Designing a small binder for a sponge phosphatase

How can a small helical protein hold on to a patch where acidic, basic and aromatic side chains crowd together? A charge placed to attract one neighbor may repel the next, and exposed rings need partners of the right shape. That is the problem posed by this site, formed mostly from loops, on magnesium-dependent phosphatase 1-like isoform X1 from Corticium candelabrum. All structures and binding effects here are model predictions, and experiments might show something different.

The target sequence is: MTLARRRNEPELIVFDLDYTLWPFWVDTHVSPPFKSDGKGGAYDRNNYHIELYPDVRDLLNELAEKEIKLAAASRTEAPAAAHDLLKELNMDNYFHYKEIYPGSKTAHFKSKLPFRFRAMSGVRYIDMLFFDDEQRNITDISRLGVTCALVHTGLTRHAFHTAMDEFIRTRQT

The starting binder, 74 residues long, is: QKYEFEKKLHEKRKDLIDRLGDDGTAEEIFKGLKELISFAIENGFSPEILARHAKVFIKRFGNNPEFLKLLRSQ

The predicted pose of the binder on its target:
């Protein structure tokens, strides 16, 4: 069942990948190719077991039941590995948009990452919510008018609902 | 702990890559790699962790043949 978006909820939620949805850097800590474990995780080439942070799958499933668009954003130096891992984790179908490529976190990153989501989606920056573990990205993207949430131990239910409440509160003022 | 400690090395690597951009000379890139290695040693990172981050740095600039020449000459 698809649930309607509440008028004070974001139209687009953007998630970073590394240390936001999974507890590693995909270009540094794991070695492609990846193989599904059949249970929502994966193994890398060296049989390292890969799992999302505990709350992530359920949160994404709940969001998929709503009319809110989702996007993945990553500055990883291994974009092919990130795309392959999303596929093997059965994660690729959650996201309406994916922007996964390296680049400067300065003007180039700002111009590309949130700018491209606006162009592709038609969603205003003020109607976006963004989760990332790196303060530099939070600082850069918040200057566009995007509501940003810094995560410290990955995306948890608490972090998600705190960020959503803040988004909704700022719309009421 | 492991994330917060290694995050310092990851941020150093990203800062160096961002400063070099697409226009860094082979000498500037090589100096950046030495800077990364020195930072890792000075901060007590293991050889395995250092090697992982250095490999990412080298791969990022692997399209610069003069940088690759400098690497081989060392």
């Amino acid at each position: 069942m698809t649930l309607a978006r509440r008028r004070n909820e974001p139209e687009l939620i953007v998630f970073d990948l590394d240390y936001t949805l999974w507890p590693f850097w995909v270009d540094t800590h794991v070695s492609p190719p990846f193989k599904s474990d059949g249970k929502g995780g994966a193994y890398d080439r060296n049989n390292y077991h890969i799992e999302l942070y505990p709350d992530v799958r359920d949160l994404l499933n709940e969001l998929a039941e709503k009319e809110i668009k989702l996007a993945a954003a990553s500055r990883t130096e291994a974009p092919a590995a990130a795309h392959d891992l999303l596929k093997e984790l059965n994660m690729d179908n959650y996201f309406h948009y994916k922007e996964i490529y390296p680049g400067s976190k300065t003007a180039h990153f700002k111009s590309k990452l949130p700018f491209r989501f606006r162009a592709m989606s038609g969603v205003r920056y003020i109607d976006m919510l963004f989760f990332d573990d790196e303060q530099r990205n939070i600082t850069d993207i918040s200057r566009l008018g995007v509501t940003c949430a810094l995560v410290h131990t990955g995306l948890t239910r608490h972090a998600f609902h705190t960020a959503m409440d803040e988004f909704i509160r700022t719309r009421q003022t | 702990q492991k994330y917060e400690f290694e995050k310092k090395l990851h941020e150093k690597r990203k800062d160096l890559i961002d400063r070099l951009g697409d226009d860094g000379t082979a000498e500037e890139i090589f100096k950046g790699l030495k800077e990364l290695i020195s930072f890792a040693i000075e901060n007590g990172f293991s050889p395995e962790i250092l090697a992982r981050h250095a490999k990412v740095f080298i791969k990022r600039f692997g399209n610069n043949p003069e940088f690759l020449k400098l690497l081989r000459s060392q």

The target offers aromatic rings at Tyr19, Trp25 and His29, acids at Asp27, Glu77, Asp133 and Glu134, and bases at Arg75 and Arg136. The binder meets them with its first helix, from Tyr3 to Asp18, and with His53, Val56 and Arg60 of its third. Each mutant is compared with the parent sequence, meaning the best design so far.

Do His10Leu and Asp15Gln, both in the binder's first helix, weaken predicted binding? Yes, they do. Leucine still lies against the target's Trp25, as histidine does, but neutral Gln15 gives up the salt bridge to the target's Arg136 and finds no lasting partner. That lost pair is a plausible cost, though the two changes cannot be judged separately here.

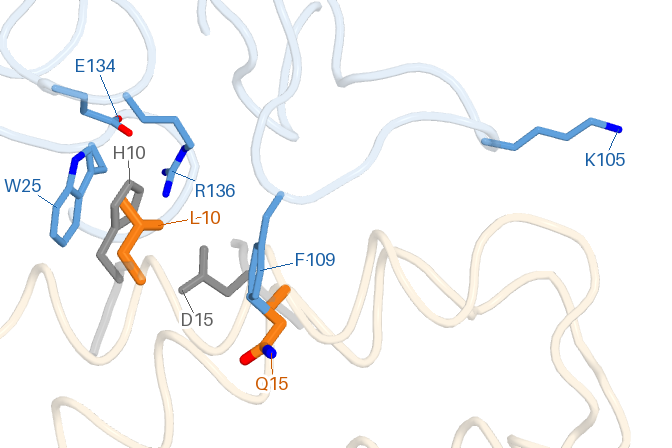
His10Leu and Asp15Gln near the target's Trp25, Glu134 and Arg136, with old side chains in gray, new ones in orange and target residues in blue. Only one of the repeated predictions is pictured each time, with dashes for its possible hydrogen bonds; the text goes by what most predictions agree on, which may be fewer bonds.

Is Ile17Lys, further along that helix, predicted to improve on the parent sequence? No, it is a large step backward. Isoleucine only grazes the target's Glu77, whereas lysine rests against it and forms a salt bridge. But the binder's Arg60 loses its own bridge to Glu77, so one pairing merely replaces another. The new charge also sits a helical turn from the binder's Lys14, which may crowd too much positive charge together.

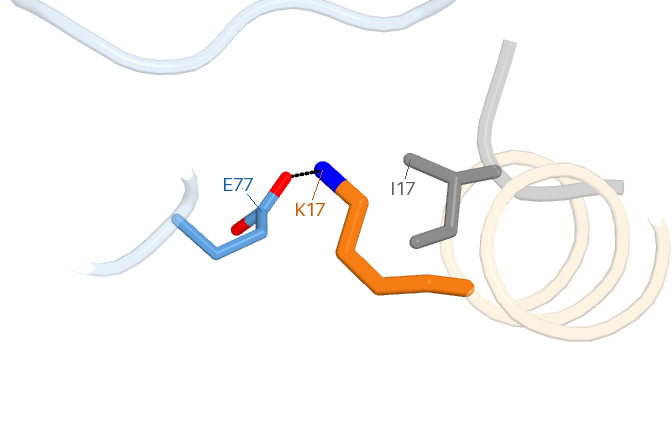
Ile17Lys beside the target's Glu77.

Is predicted binding diminished in the Lys14Glu mutant? No, it is enhanced. In the first helix, Lys14 bridges to the target's Glu134 but also sits close to the like charge of the target's Arg75. Glutamate gives up the bridge and escapes that repulsion, while itself coming near the target's acidic Asp27 and Glu77. The contacts alone do not explain the gain, but removing a positive charge near Arg75 may be what counts. This mutant becomes the parent sequence.

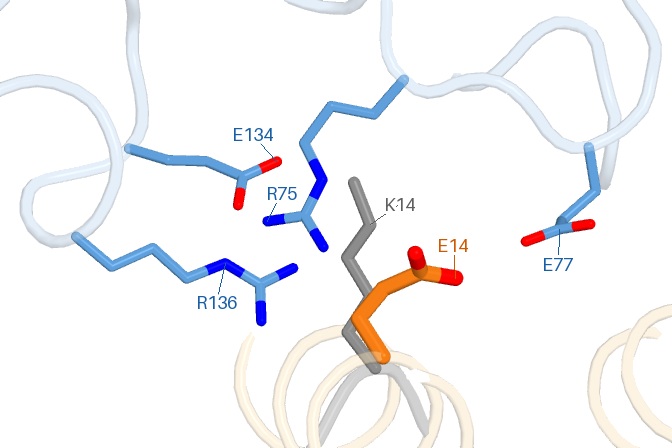
Lys14Glu among the target's Arg75, Glu77, Glu134 and Arg136.

Does Lys59Arg, in the third helix, compromise modelled binding? No, it roughly matches the parent sequence. Lysine just brushes the target's Glu77, while arginine donates a hydrogen bond to the backbone of the target's Asp27. An exposed hydrogen bond competes with water and may be worth little. Lys59 stays.

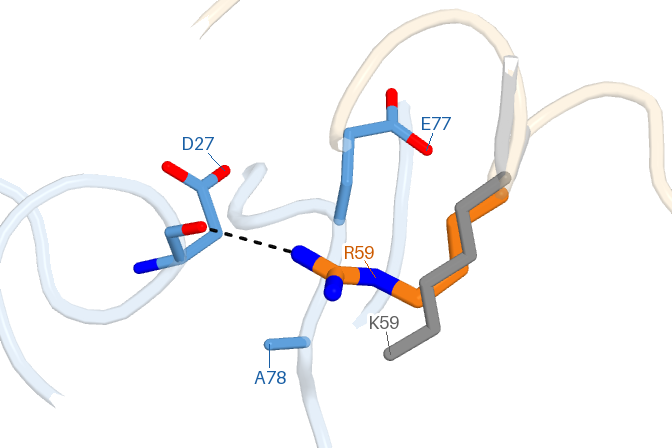
Lys59Arg with the target's Asp27, Glu77 and Ala78.

If Ile17Lys and Lys55Asn were the only differences from the parent sequence, would predicted binding remain the same? No, it would increase. Lys17 again takes over the salt bridge to the target's Glu77 from Arg60, and the binder's Lys59 now lies against Glu77 and hydrogen bonds to its backbone. Position 55, in the third helix, has no stable target contact with either residue.

Why does Lys17 fare differently this time? Its neighbor at 14 is now a glutamate, well spaced to complement it, and that glutamate no longer sits close to the target's Glu77. This is an inference, since Lys55Asn may contribute too. Both changes join the parent sequence.

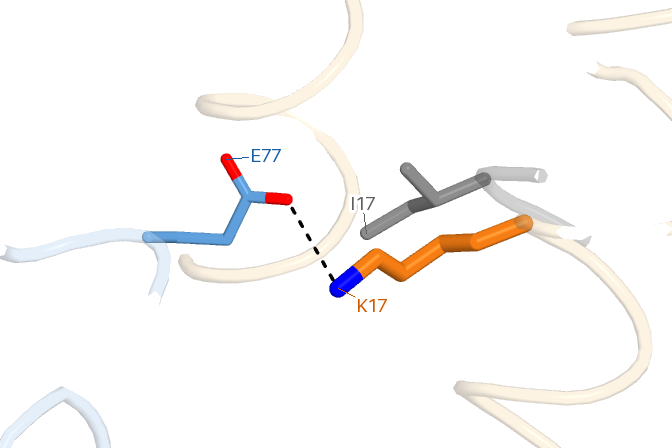
Ile17Lys and the target's Glu77.

Does Val56His weaken predicted binding? Yes, severely. This third-helix valine nestles against the target's Asp27 and Glu77. Histidine keeps both contacts and adds a hydrogen bond to the Asp27 backbone, but the binder's Lys59 lets go of Glu77 and its Tyr3 leaves the target's Trp25. The larger ring probably disturbs a fit that suits a compact side chain.

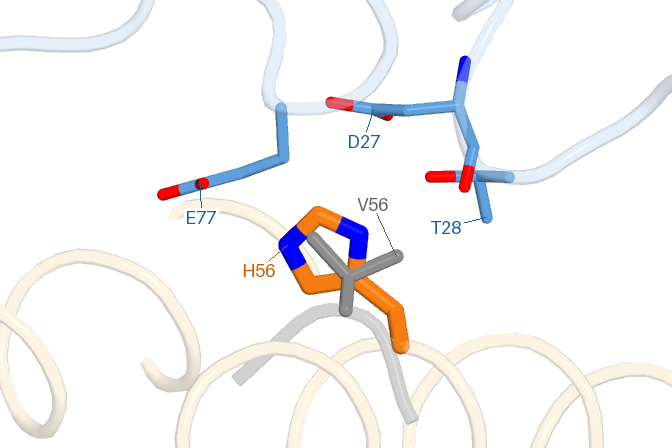
Val56His next to the target's Asp27, Thr28 and Glu77.

Would the reversal Glu14Lys be expected to improve on the parent sequence? No, it is a major setback. Glutamate makes only glancing contact with the target's Arg75 and Arg136. Lysine regains the bridge to the target's Glu134, but now both Lys14 and Lys17 of the binder lie near the positive Arg75, and Lys59 loses its hold on the target's Glu77. This supports the idea that Lys17 is useful only in suitable company.

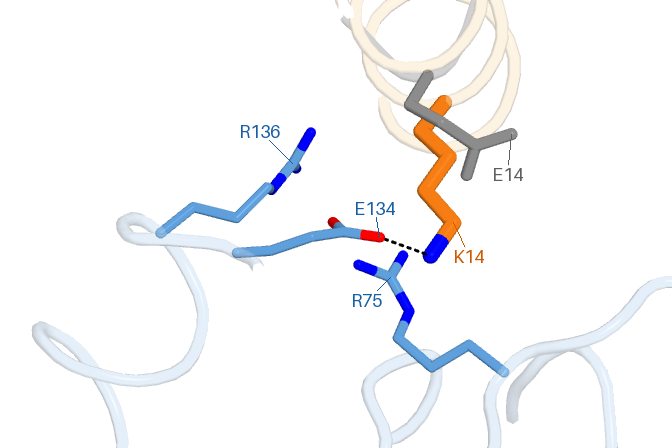
Glu14Lys with the target's Arg75, Glu134 and Arg136.

Is modelled binding diminished when the first helix carries Arg13Asp and Asp15Glu? Yes, it is. Arg13 forms a salt bridge with the target's Asp27 and a hydrogen bond with its Thr28, and a short, negative aspartate does neither. Glu15 keeps the charge of Asp15, yet its bridge to the target's Arg136 fades to a faint touch. Either loss could be responsible, and the second suggests that length matters as well as charge.

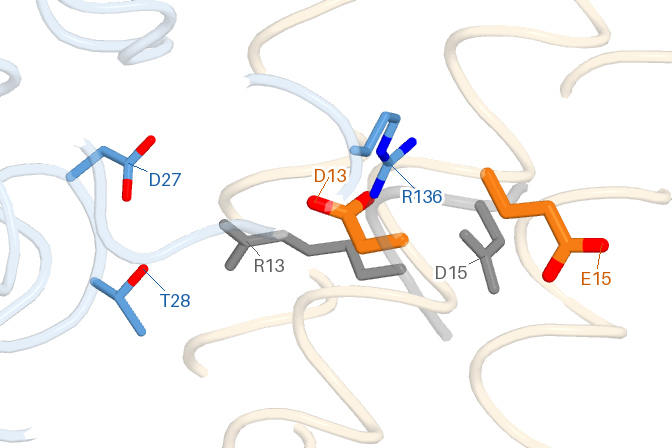
Arg13Asp and Asp15Glu with the target's Asp27, Thr28 and Arg136.

Does Glu6Ala, early in the first helix, compromise predicted binding? Yes, it does. Glutamate lies along the target's Trp25 and His29 and hydrogen bonds to the latter. Alanine retains only the Trp25 contact, and the binder's Tyr3 slips off that ring. The position seems to need both reach and a polar tip.

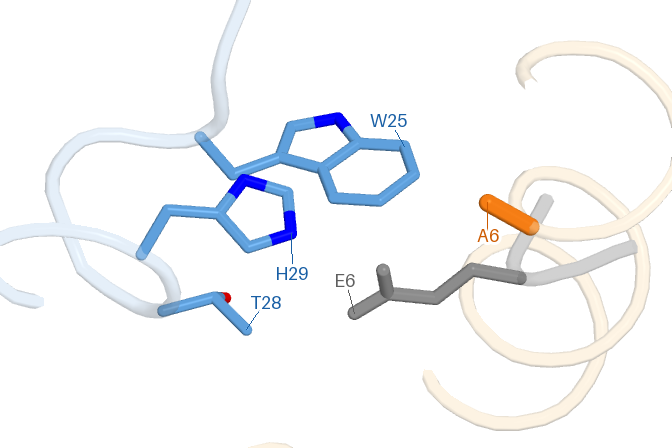
Glu6Ala near the target's Trp25, Thr28 and His29.

With His10Thr as the only difference, would computed binding remain the same? No, it would fall sharply. In the current parent sequence, His10 both rests on the target's Trp25 and hydrogen bonds to it. The smaller threonine keeps contact but not the bond. The binder's Glu6 also leaves Trp25, and its Tyr3 moves from the target's Tyr19 and Trp25 toward Phe24 and His29. His10 appears to help position its neighbors.

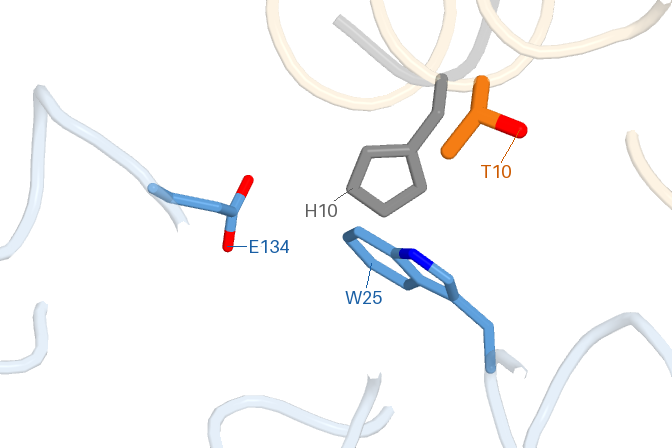
His10Thr with the target's Trp25 and Glu134.

Do Lys7Arg and Glu14Phe, both in the first helix, weaken predicted binding? Yes, greatly. Lys7 scarcely reaches the target, whereas arginine forms a salt bridge and a backbone hydrogen bond with the target's Asp133, and Phe14 leans on its Arg75. Against these gains, the binder's Tyr3 loses the target's Trp25 and Lys59 loses its Glu77. Removing the negative charge at 14 may again be costly, though neither change is tested alone.

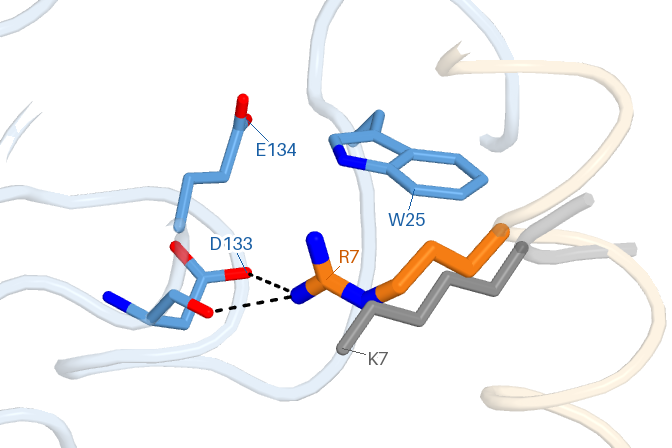
Lys7Arg with the target's Trp25, Asp133 and Glu134.

Is Asp22Trp, in a loop of the binder, predicted to be an improvement? No, the two designs are roughly equal. Aspartate has no lasting target contact, while tryptophan reaches the target's Pro102. Extra contact at the rim apparently adds little, and Asp22 stays.

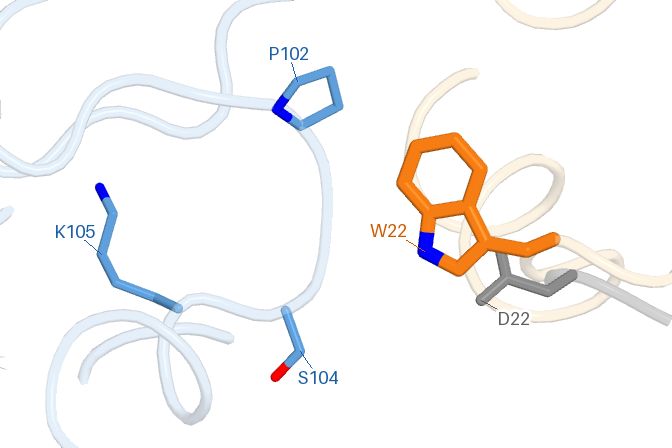
Asp22Trp near the target's Pro102, Ser104 and Lys105.

Is predicted binding diminished in the mutant with Glu14Arg and Asp18Phe? Yes, drastically. In the parent sequence, Asp18 forms salt bridges from the first helix to the target's Arg75 and Arg136. Phenylalanine cannot, and only skims the target around Ser104 to His108. Arg14 pairs with the target's Glu134, but the binder shifts, pulling His53 off the target's Trp25 and Val56 off its Asp27 and Glu77. Stripping acids from the side that faces the arginines is a likely cause, though the share of each change is unknown.

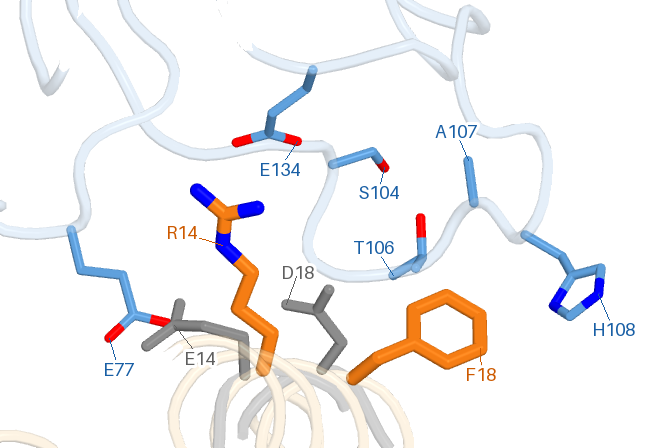
Asp18Phe and Glu14Arg with the target's Glu77, Ser104, His108 and Glu134, the old binder overlaid on the new pose.

Does His10Leu, this time by itself, compromise modelled binding? Yes, heavily. Leucine touches the target's Tyr19 as well as Trp25, but cannot hydrogen bond to the tryptophan. The binder settles differently, and its Tyr3, Glu6 and His53 all leave Trp25. A greasy side chain seems a poor substitute for a polar ring here.

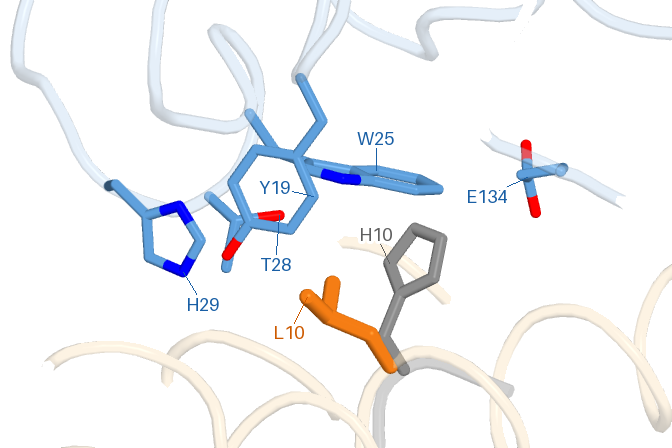
His10Leu among the target's Tyr19, Trp25, Thr28, His29 and Glu134.

If His10Arg were the only difference, would predicted binding remain the same? No, it would decrease, though less than with threonine or leucine. Arginine lies against the target's Trp25 and gains a salt bridge to its Glu134, which may partly compensate. All three replacements lack the hydrogen bond to Trp25, suggesting that this bond, along with the ring's shape, is what recommends histidine.

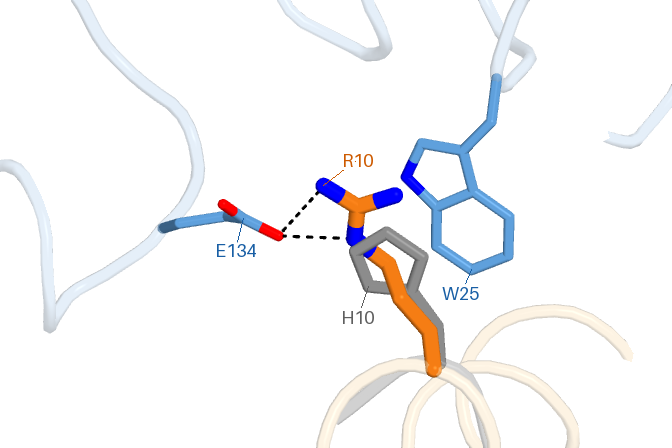
His10Arg with the target's Trp25 and Glu134.

Do Asp22Asn and His53Glu weaken predicted binding? Yes, by a wide margin. Loop position 22 stays clear of the target either way. In the third helix, His53 sits against the target's Trp25 and Thr28, and glutamate hardly meets them. The binder's Arg13 also loses the target's Asp27 and Thr28. His53Glu is the likelier culprit, since position 22 tolerates even tryptophan, but it is not tested alone.

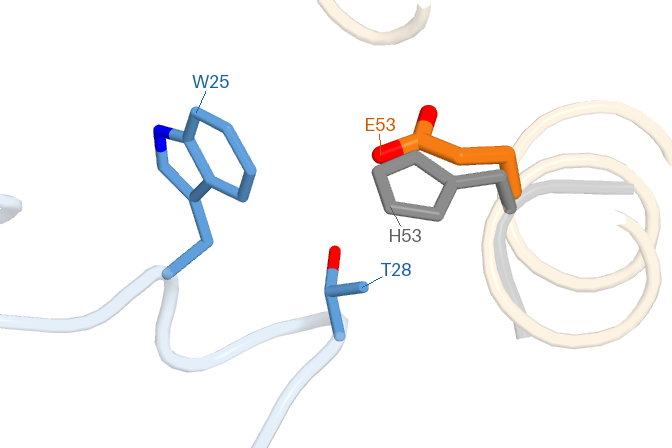
His53Glu beside the target's Trp25 and Thr28.

The best design overall carries Lys14Glu, Ile17Lys and Lys55Asn. It is predicted to bind better than the starting design, with a confidently modelled interface.

Its sequence is: QKYEFEKKLHEKREDLKDRLGDDGTAEEIFKGLKELISFAIENGFSPEILARHANVFIKRFGNNPEFLKLLRSQ

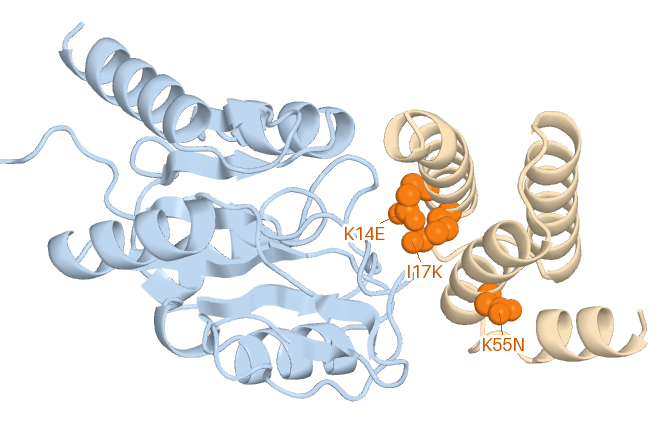
The final complex, with the target in pale blue, the binder in pale orange and side chains that differ from the start as orange spheres.

So what does this target want? The predictions favor surrounding its Trp25 with the binder's Tyr3, a long polar Glu6 that also reaches the target's His29, and histidines at 10 and 53. They favor Arg13 facing the target's Asp27 and Thr28, and short acids at 15 and 18 facing its arginines, although these residues and His53 are changed only in pairs and Tyr3 is never changed. Around the target's Glu77, they favor a compact Val56 and the basic Lys17, Lys59 and Arg60, with Lys17 accompanied by Glu14 and Asn55.

The predictions argue against positive charge at binder position 14 near the target's Arg75, a bulky ring at 56, a shortened side chain at 6, and replacing His10. A new salt bridge or hydrogen bond is no guarantee of progress here, especially when it comes at the expense of contacts around the target's Trp25 or Glu77.